# Reading the interface between a minibinder and a MarR family regulator

A lone tryptophan was the only aromatic residue in the binding site, a patch of helices and loops on a MarR family winged helix-turn-helix transcriptional regulator from Actinomycetes. All structures and changes in binding described here came from computation, not experiment.

Target sequence: MTRRKGKDDDLVGIWSAMLRLHAALVPVIDTELAKATGTPLGWYDVLLELNAAPDQRMTMTELGAAAVLSRSRVSRVVDELEAVGCVRRVQNPGDRRSSYAELTEQGRTVFRRAAPVYLDLIRAHLGALLGADEAAGLRTTLERALAKLDAVPAEPLTQPGRPMRR

Starting minibinder, 63 residues: SMSLAEFLMLLIEALNSVDDDPEKAKKIIEYLRKFVESVDDPEDKQLYRNLLESVVRYVERNS

This is the structural model for those sequences.
Amino acid sequence: MTRRKGKDDDLVGIWSAMLRLHAALVPVIDTELAKATGTPLGWYDVLLELNAAPDQRMTMTELGAAAVLSRSRVSRVVDELEAVGCVRRVQNPGDRRSSYAELTEQGRTVFRRAAPVYLDLIRAHLGALLGADEAAGLRTTLERALAKLDAVPAEPLTQPGRPMRR
Amino acid sequence: SMSLAEFLMLLIEALNSVDDDPEKAKKIIEYLRKFVESVDDPEDKQLYRNLLESVVRYVERNS
Repeated sequence: MTRRKGKDDDLVGIWSAMLRLHAALVPVIDTELAKATGTPLGWYDVLLELNAAPDQRMTMTELGAAAVLSRSRVSRVVDELEAVGCVRRVQNPGDRRSSYAELTEQGRTVFRRAAPVYLDLIRAHLGALLGADEAAGLRTTLERALAKLDAVPAEPLTQPGRPMRR
Repeated sequence: SMSLAEFLMLLIEALNSVDDDPEKAKKIIEYLRKFVESVDDPEDKQLYRNLLESVVRYVERNS
């Protein structure tokens, strides 16, 4: 049986392995994080992004993009976090079509207590699968690929000299 | 004694029960209220109190 040569076999292999590792690891980390901290992974992802954001707030669209969640899943998670007092919704005075999700003092505390547990789970489940040199090389490669992907414009600029806004 | 994880899990269960079993939600809230009063560390007590009262207000507005 003739095999495909070189780079194409590697690309398919990388893609398959990334999908399989993600599918295997995310449910385990989610379950263990929720059990240890009361914070499901979806909550943690939102709290992480808000904690890192300027003024600890983001629009719902920005949050969906950063946490890699659909608009409806972001809204559900923000509703749950608001109900427990970890996040509040505030109106965006500069754009009435969008609102901010903003981290509360209680949300910062819940996140702060969950973060070291999350990092320990990454070490236990992903770190056990990789040597230190392998992990450093993989991180560099993936971050470079993400930077190239983020540099691709969402829409071509058709008017010279007018910058796209973010 | 109850951990923050167990406290948050019960808060979530109360929220999820409001529509289907409001008496269960009320019982969980009453149990958690007693727990909060028994907490010794003042920072933990204030955190748990704030989380519980947020859920109580949410349940009252949406019931």

The binder presented two helices to the target. In helix 1, Leu4, Leu8, Ile12 and Leu15 lay against the target's Arg113, Gly38, Trp43 and Ala83, respectively. Helix 3 ran across target Gln106, Val84 and Ala83, and its Asp44 formed a salt bridge with target Arg113. Each variant was made from the best design so far, the incumbent, and compared with it. All mutations were in the binder.

## 1. p.Leu8Tyr

The mutation p.Leu8Tyr was predicted to impair binding. Leu8 in helix 1 had rested on the target's loop residue Gly38, whereas the tyrosine variant could not be placed reliably. Glycine lets a partner approach the backbone closely, so a large phenolic ring may have lacked room, although the uncertain model could not confirm this.

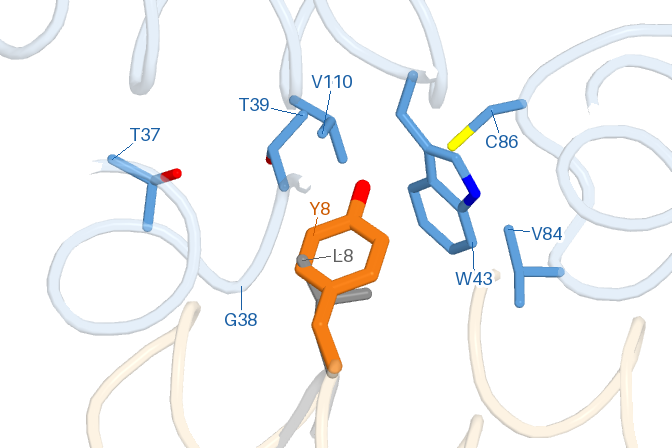
The p.Leu8Tyr variant is laid onto the earlier pose, with the old side chain gray, the new one orange and target residues, including Gly38, Trp43 and Val110, blue. Here and below, any dashes link polar atoms that lie close in one sampled model; only those that persist from model to model count as bonds in the text.

## 2. p.Leu15Ile

With p.Leu15Ile the modelled interface improved, and this variant became the incumbent. Both side chains reached from helix 1 to target Ala83, so no new partner explained the gain. Isoleucine branches nearer the backbone and perhaps fitted the small alanine more snugly.

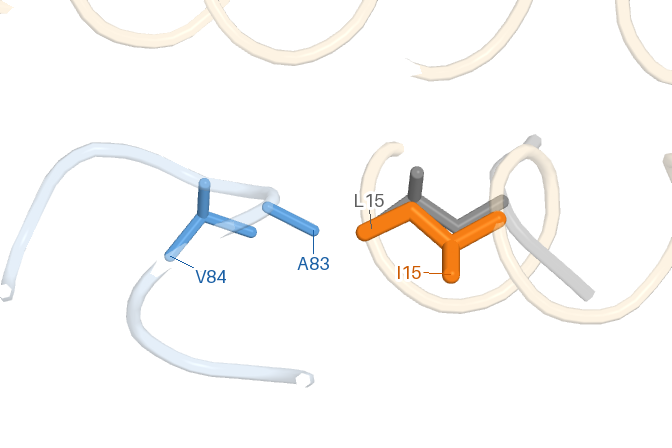
Position 15 carries p.Leu15Ile beside target Ala83 and Val84.

## 3. p.Ala5Gly + p.Leu11Ala

The pair p.Ala5Gly + p.Leu11Ala was inferior by the score. In helix 1, Ala5 had sat against target Thr37, but glycine only grazed that region; position 11 brushed target Val84 before and after. Binder Ser54 also lost its hydrogen bonds to the backbone of target Ala83 and Gly85. Trimming both side chains may have loosened the helical bundle, though neither mutation could be blamed alone.

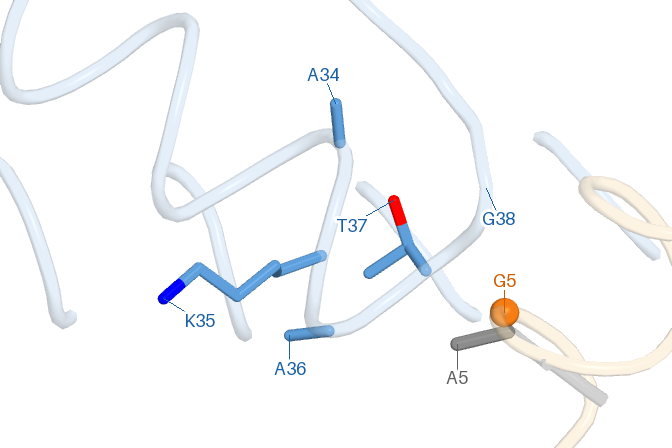
The p.Ala5Gly site is shown with the target stretch from Ala34 to Gly38.

## 4. p.Glu37Lys

The charge reversal p.Glu37Lys was predicted to diminish binding sharply. Binder Glu37, in helix 2, had no lasting contact with the target, yet the variant yielded no trustworthy binding arrangement. The contacts did not explain the result; altered electrostatics was one possibility.

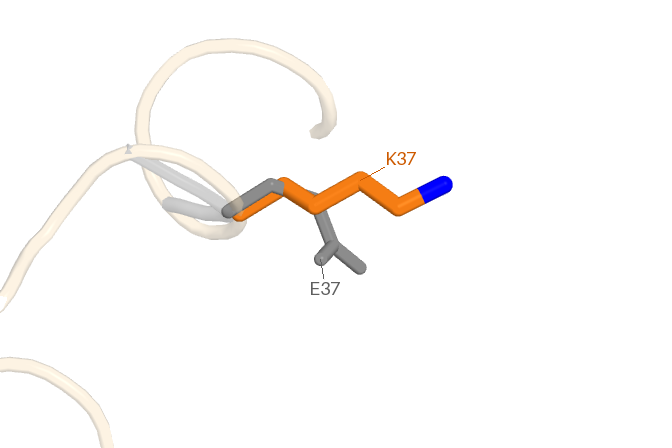
The p.Glu37Lys variant is laid onto the earlier pose, with no target residue near enough to draw.

## 5. p.Leu4Phe

A large boost in binding was predicted for p.Leu4Phe, which joined Ile15 in the incumbent. Leu4, near the start of helix 1, had by now only skimmed target Arg113, whereas phenylalanine settled against it. An aromatic face suits arginine's flat, positively charged guanidinium group, which may explain the gain. Packing also appeared between binder Met9 and target Gly38, and between binder Leu51 and target Gln106.

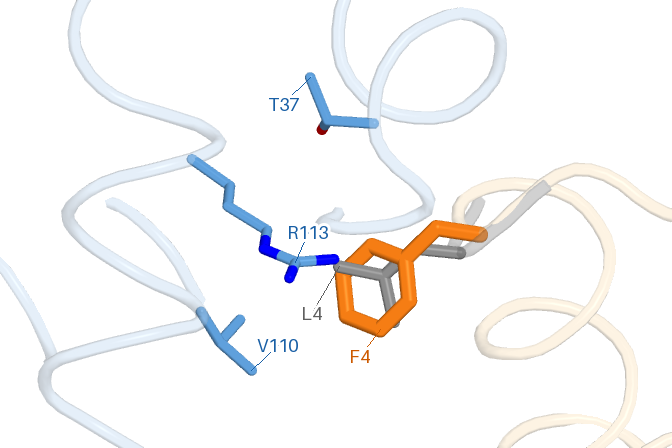
Target Thr37, Val110 and Arg113 are drawn around p.Leu4Phe.

## 6. p.Leu8His + p.Tyr58Ile

The modelled interface deteriorated severely under p.Leu8His + p.Tyr58Ile. Leu8 had covered target Gly38 and Tyr58, in helix 3, had leaned on target Ala83, but the new side chains could not be located with confidence. A polar ring at position 8 or the loss of the aromatic ring at 58 might have been responsible, or both.

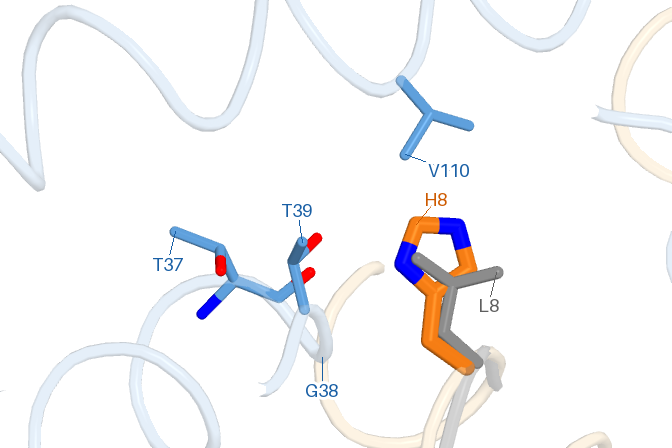
Overlaid on the earlier pose, p.Leu8His appears with target Thr37, Gly38, Thr39 and Val110.

## 7. p.Phe4Leu + p.Arg49Lys

Combining p.Phe4Leu + p.Arg49Lys gave a variant far inferior by the score. The restored leucine scarcely reached target Arg113 and Thr37, and binder Met9, Ile12 and Ser54 lost their packing against target Gly38, Pro40 and Val84, respectively. Position 49 in helix 3 had no persistent target partner as either residue. Given variant 5, removal of the phenylalanine was the likelier cause.

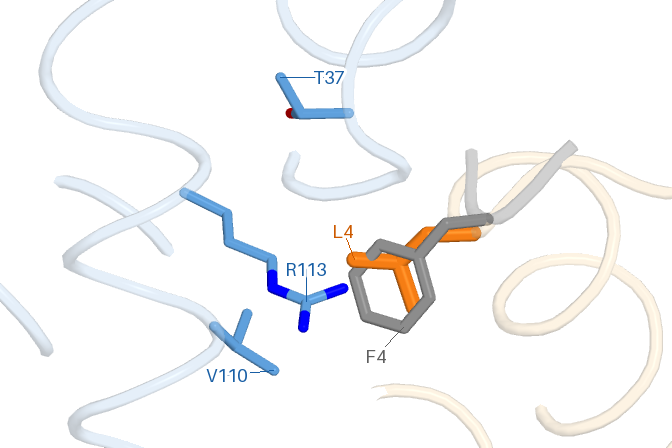
The reversion p.Phe4Leu is seen near target Thr37, Val110 and Arg113.

## 8. p.Ile15Thr

Predicted binding was essentially unchanged by p.Ile15Thr, so Ile15 stayed. Threonine kept the contact with target Ala83. It shares isoleucine's branching at the beta carbon, which leucine lacks, suggesting that shape mattered more here than hydrophobicity.

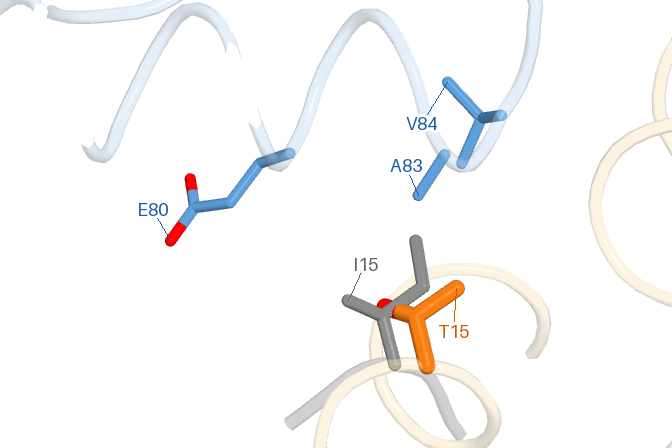
Target Glu80, Ala83 and Val84 accompany p.Ile15Thr.

## 9. p.Leu51Ile

The isomeric swap p.Leu51Ile was predicted to impair binding greatly. This helix 3 position still met target Gln106, but its binder neighbour Asn50 no longer did. Beta branching may have disturbed the helix or its seating. The same exchange had helped at position 15, so its effect evidently depended on the surroundings.

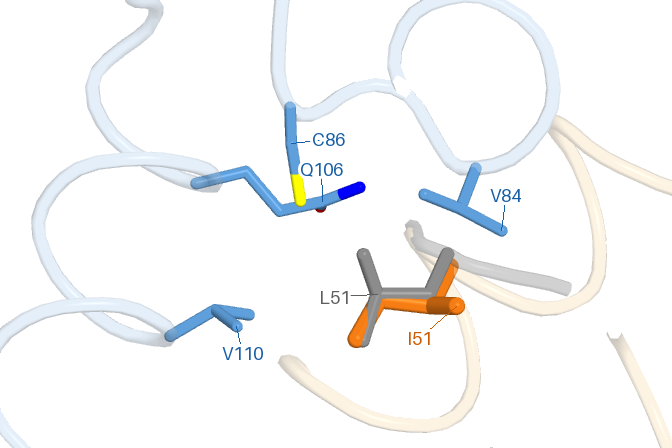
The p.Leu51Ile site lies among target Val84, Cys86, Gln106 and Val110.

## 10. p.Tyr58Phe

By the score, p.Tyr58Phe was about level with the incumbent and was not retained. Either ring lay against target Ala83, implying that the tyrosine hydroxyl contributed little to this nonpolar contact.

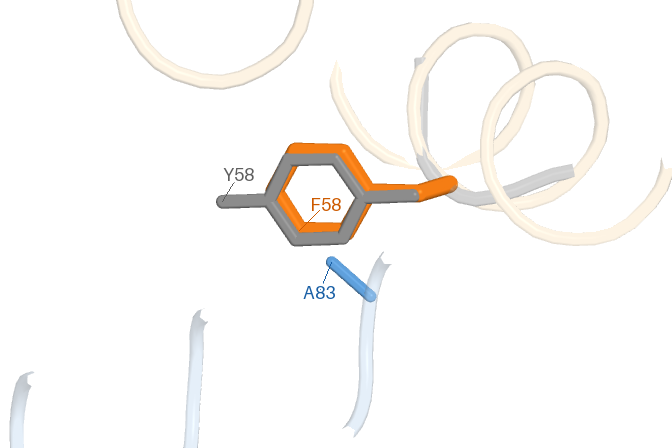
The p.Tyr58Phe mutation is shown with target Ala83.

## 11. p.Phe4Glu + p.Ser54Asn

Together, p.Phe4Glu + p.Ser54Asn were predicted to boost binding, and both entered the incumbent alongside Ile15. Glu4 preserved the packing against target Arg113 and added a salt bridge to it. In helix 3, Asn54 kept serine's contact with target Val84 and extended to Gly85. Charge pairing and broader coverage were both plausible benefits, but neither mutation was tested alone.

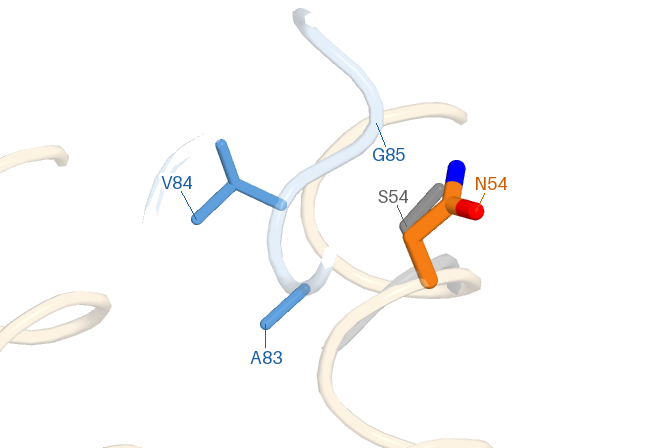
The p.Ser54Asn mutation appears beside target Ala83, Val84 and Gly85.

## 12. p.Met9Gln + p.Val36Ile

The modelled interface held roughly steady with p.Met9Gln + p.Val36Ile, and neither was carried forward. Gln9 in helix 1 lay against target Gly38 as methionine had, adding a hydrogen bond to its backbone. Binder position 36, in helix 2, had no regular target contact in either form. The new bond may merely have repaid the cost of stripping water from the amide.

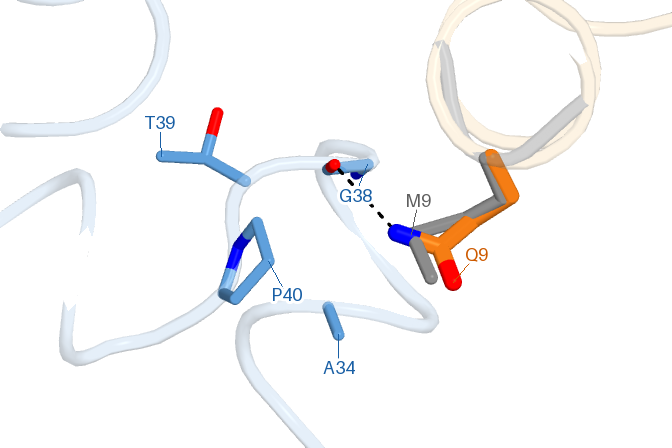
Target Ala34, Gly38, Thr39 and Pro40 are drawn with p.Met9Gln.

## 13. p.Asn50Glu

Little change in binding was predicted for p.Asn50Glu, and the incumbent stood. Glutamate maintained this helix 3 position's packing against target Gln106 and gained a hydrogen bond to it. Water competes well for such polar groups, which could explain why the bond brought no clear advantage.

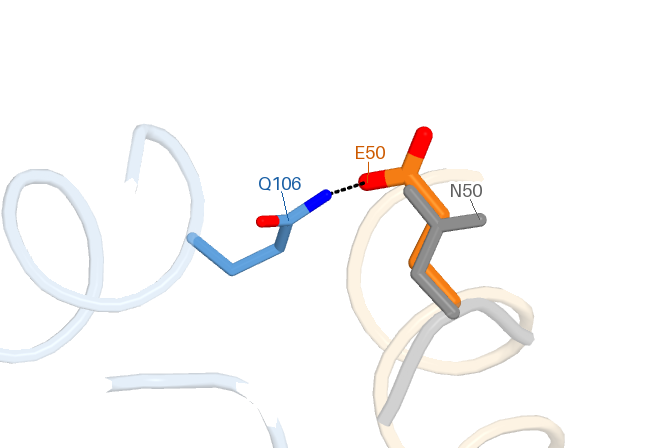
The p.Asn50Glu site is pictured with target Gln106.

## 14. p.Leu8Phe

With p.Leu8Phe the modelled interface deteriorated markedly. The ring kept leucine's contact with target Gly38 and also reached Trp43 and Val110. Meanwhile, binder Ala5 shifted from target Thr37 to Lys35, and binder Leu47 picked up target Arg113. The extra contacts may therefore have reflected an oversized residue pushing the binder out of register, consistent with the tyrosine result.

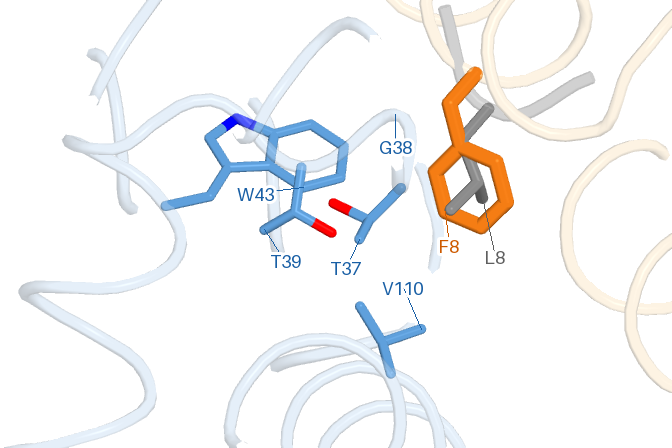
Target residues including Gly38, Trp43 and Val110 surround p.Leu8Phe.

## 15. p.Ser3Asn

The p.Ser3Asn variant was comparable to the incumbent by the score and did not replace it. Neither small polar residue, in the loop preceding helix 1, engaged the target consistently, which fitted the neutral outcome.

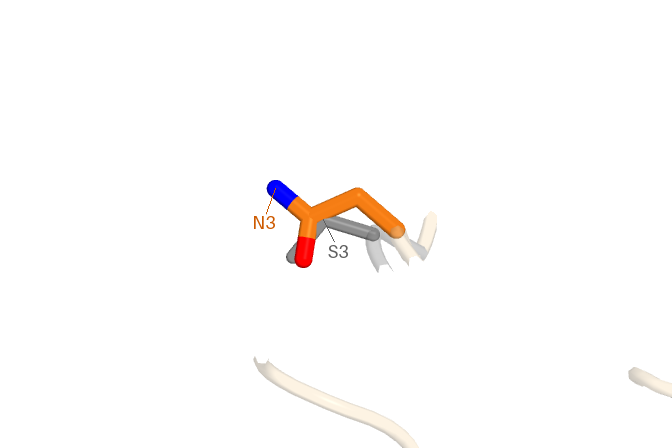
The p.Ser3Asn site is shown with no target residue within drawing range.

## 16. p.Leu8Asn + p.Tyr58Gln

Binding was predicted to diminish steeply with p.Leu8Asn + p.Tyr58Gln. Polar amides replaced the side chains that had covered target Gly38 and Ala83, and no dependable model of the complex emerged. Loss of nonpolar packing was a reasonable explanation, although the two effects could not be separated.

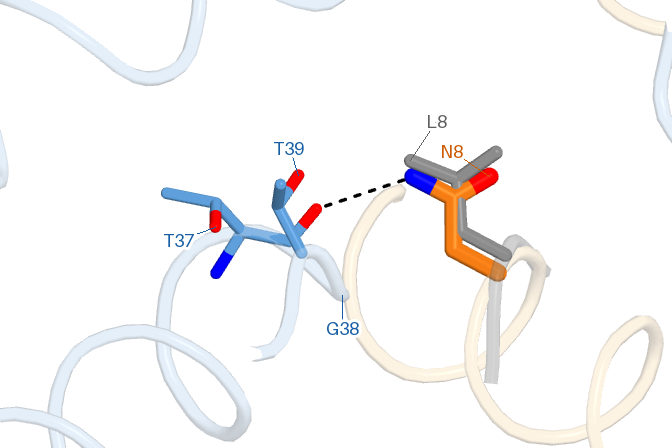
The p.Leu8Asn mutation is displayed with target Thr37, Gly38 and Thr39.

## The final design and the target's preferences

The best design overall was variant 11: SMSEAEFLMLLIEAINSVDDDPEKAKKIIEYLRKFVESVDDPEDKQLYRNLLENVVRYVERNS

It differed from the start by p.Leu4Glu + p.Leu15Ile + p.Ser54Asn and was far superior by the score, with a confidently predicted interface.

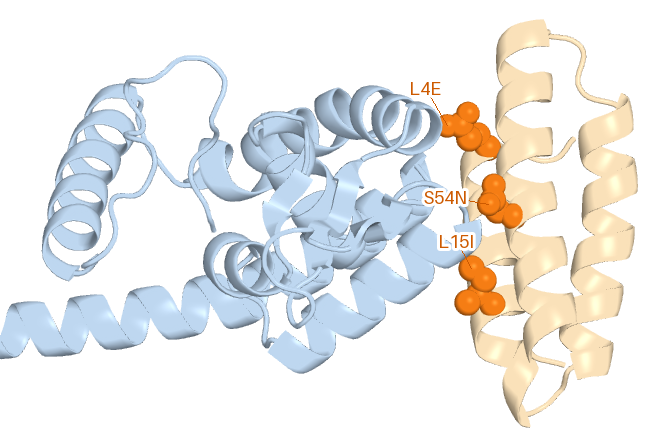
The whole final complex has the target in pale blue, the binder in pale orange and the side chains changed from the start as orange spheres.

The predictions favored a binder that engaged target Arg113 closely. Binder Asp44 supplied a salt bridge, while position 4 did better with phenylalanine than leucine, and better again with glutamate when Asn54 accompanied it. Along helix 1, the preferred design placed Ala5 on target Thr37, Leu8 and Met9 on Gly38, Ile12 on Pro40 and Trp43, and a beta-branched residue at 15 on Ala83. Binder Asn16 added a hydrogen bond to target Glu80.

In helix 3, Leu47, Asn50 and Leu51 met target Gln106, while Leu51, Asn54 and Val55 covered target Val84. Either tyrosine or phenylalanine served at position 58, against target Ala83.

The predictions argued against aromatic bulk at binder position 8, isoleucine at 51 and lysine at 37. On the weaker evidence of paired mutations, they also disfavored polar residues at 8, loss of the ring at 58, and trimming positions 5 and 11. Added hydrogen bonds at 9 and 50 brought no clear gain. Overall, the models preferred closely fitted, largely nonpolar side chains over the target's small residues, with acidic partners beside its arginine.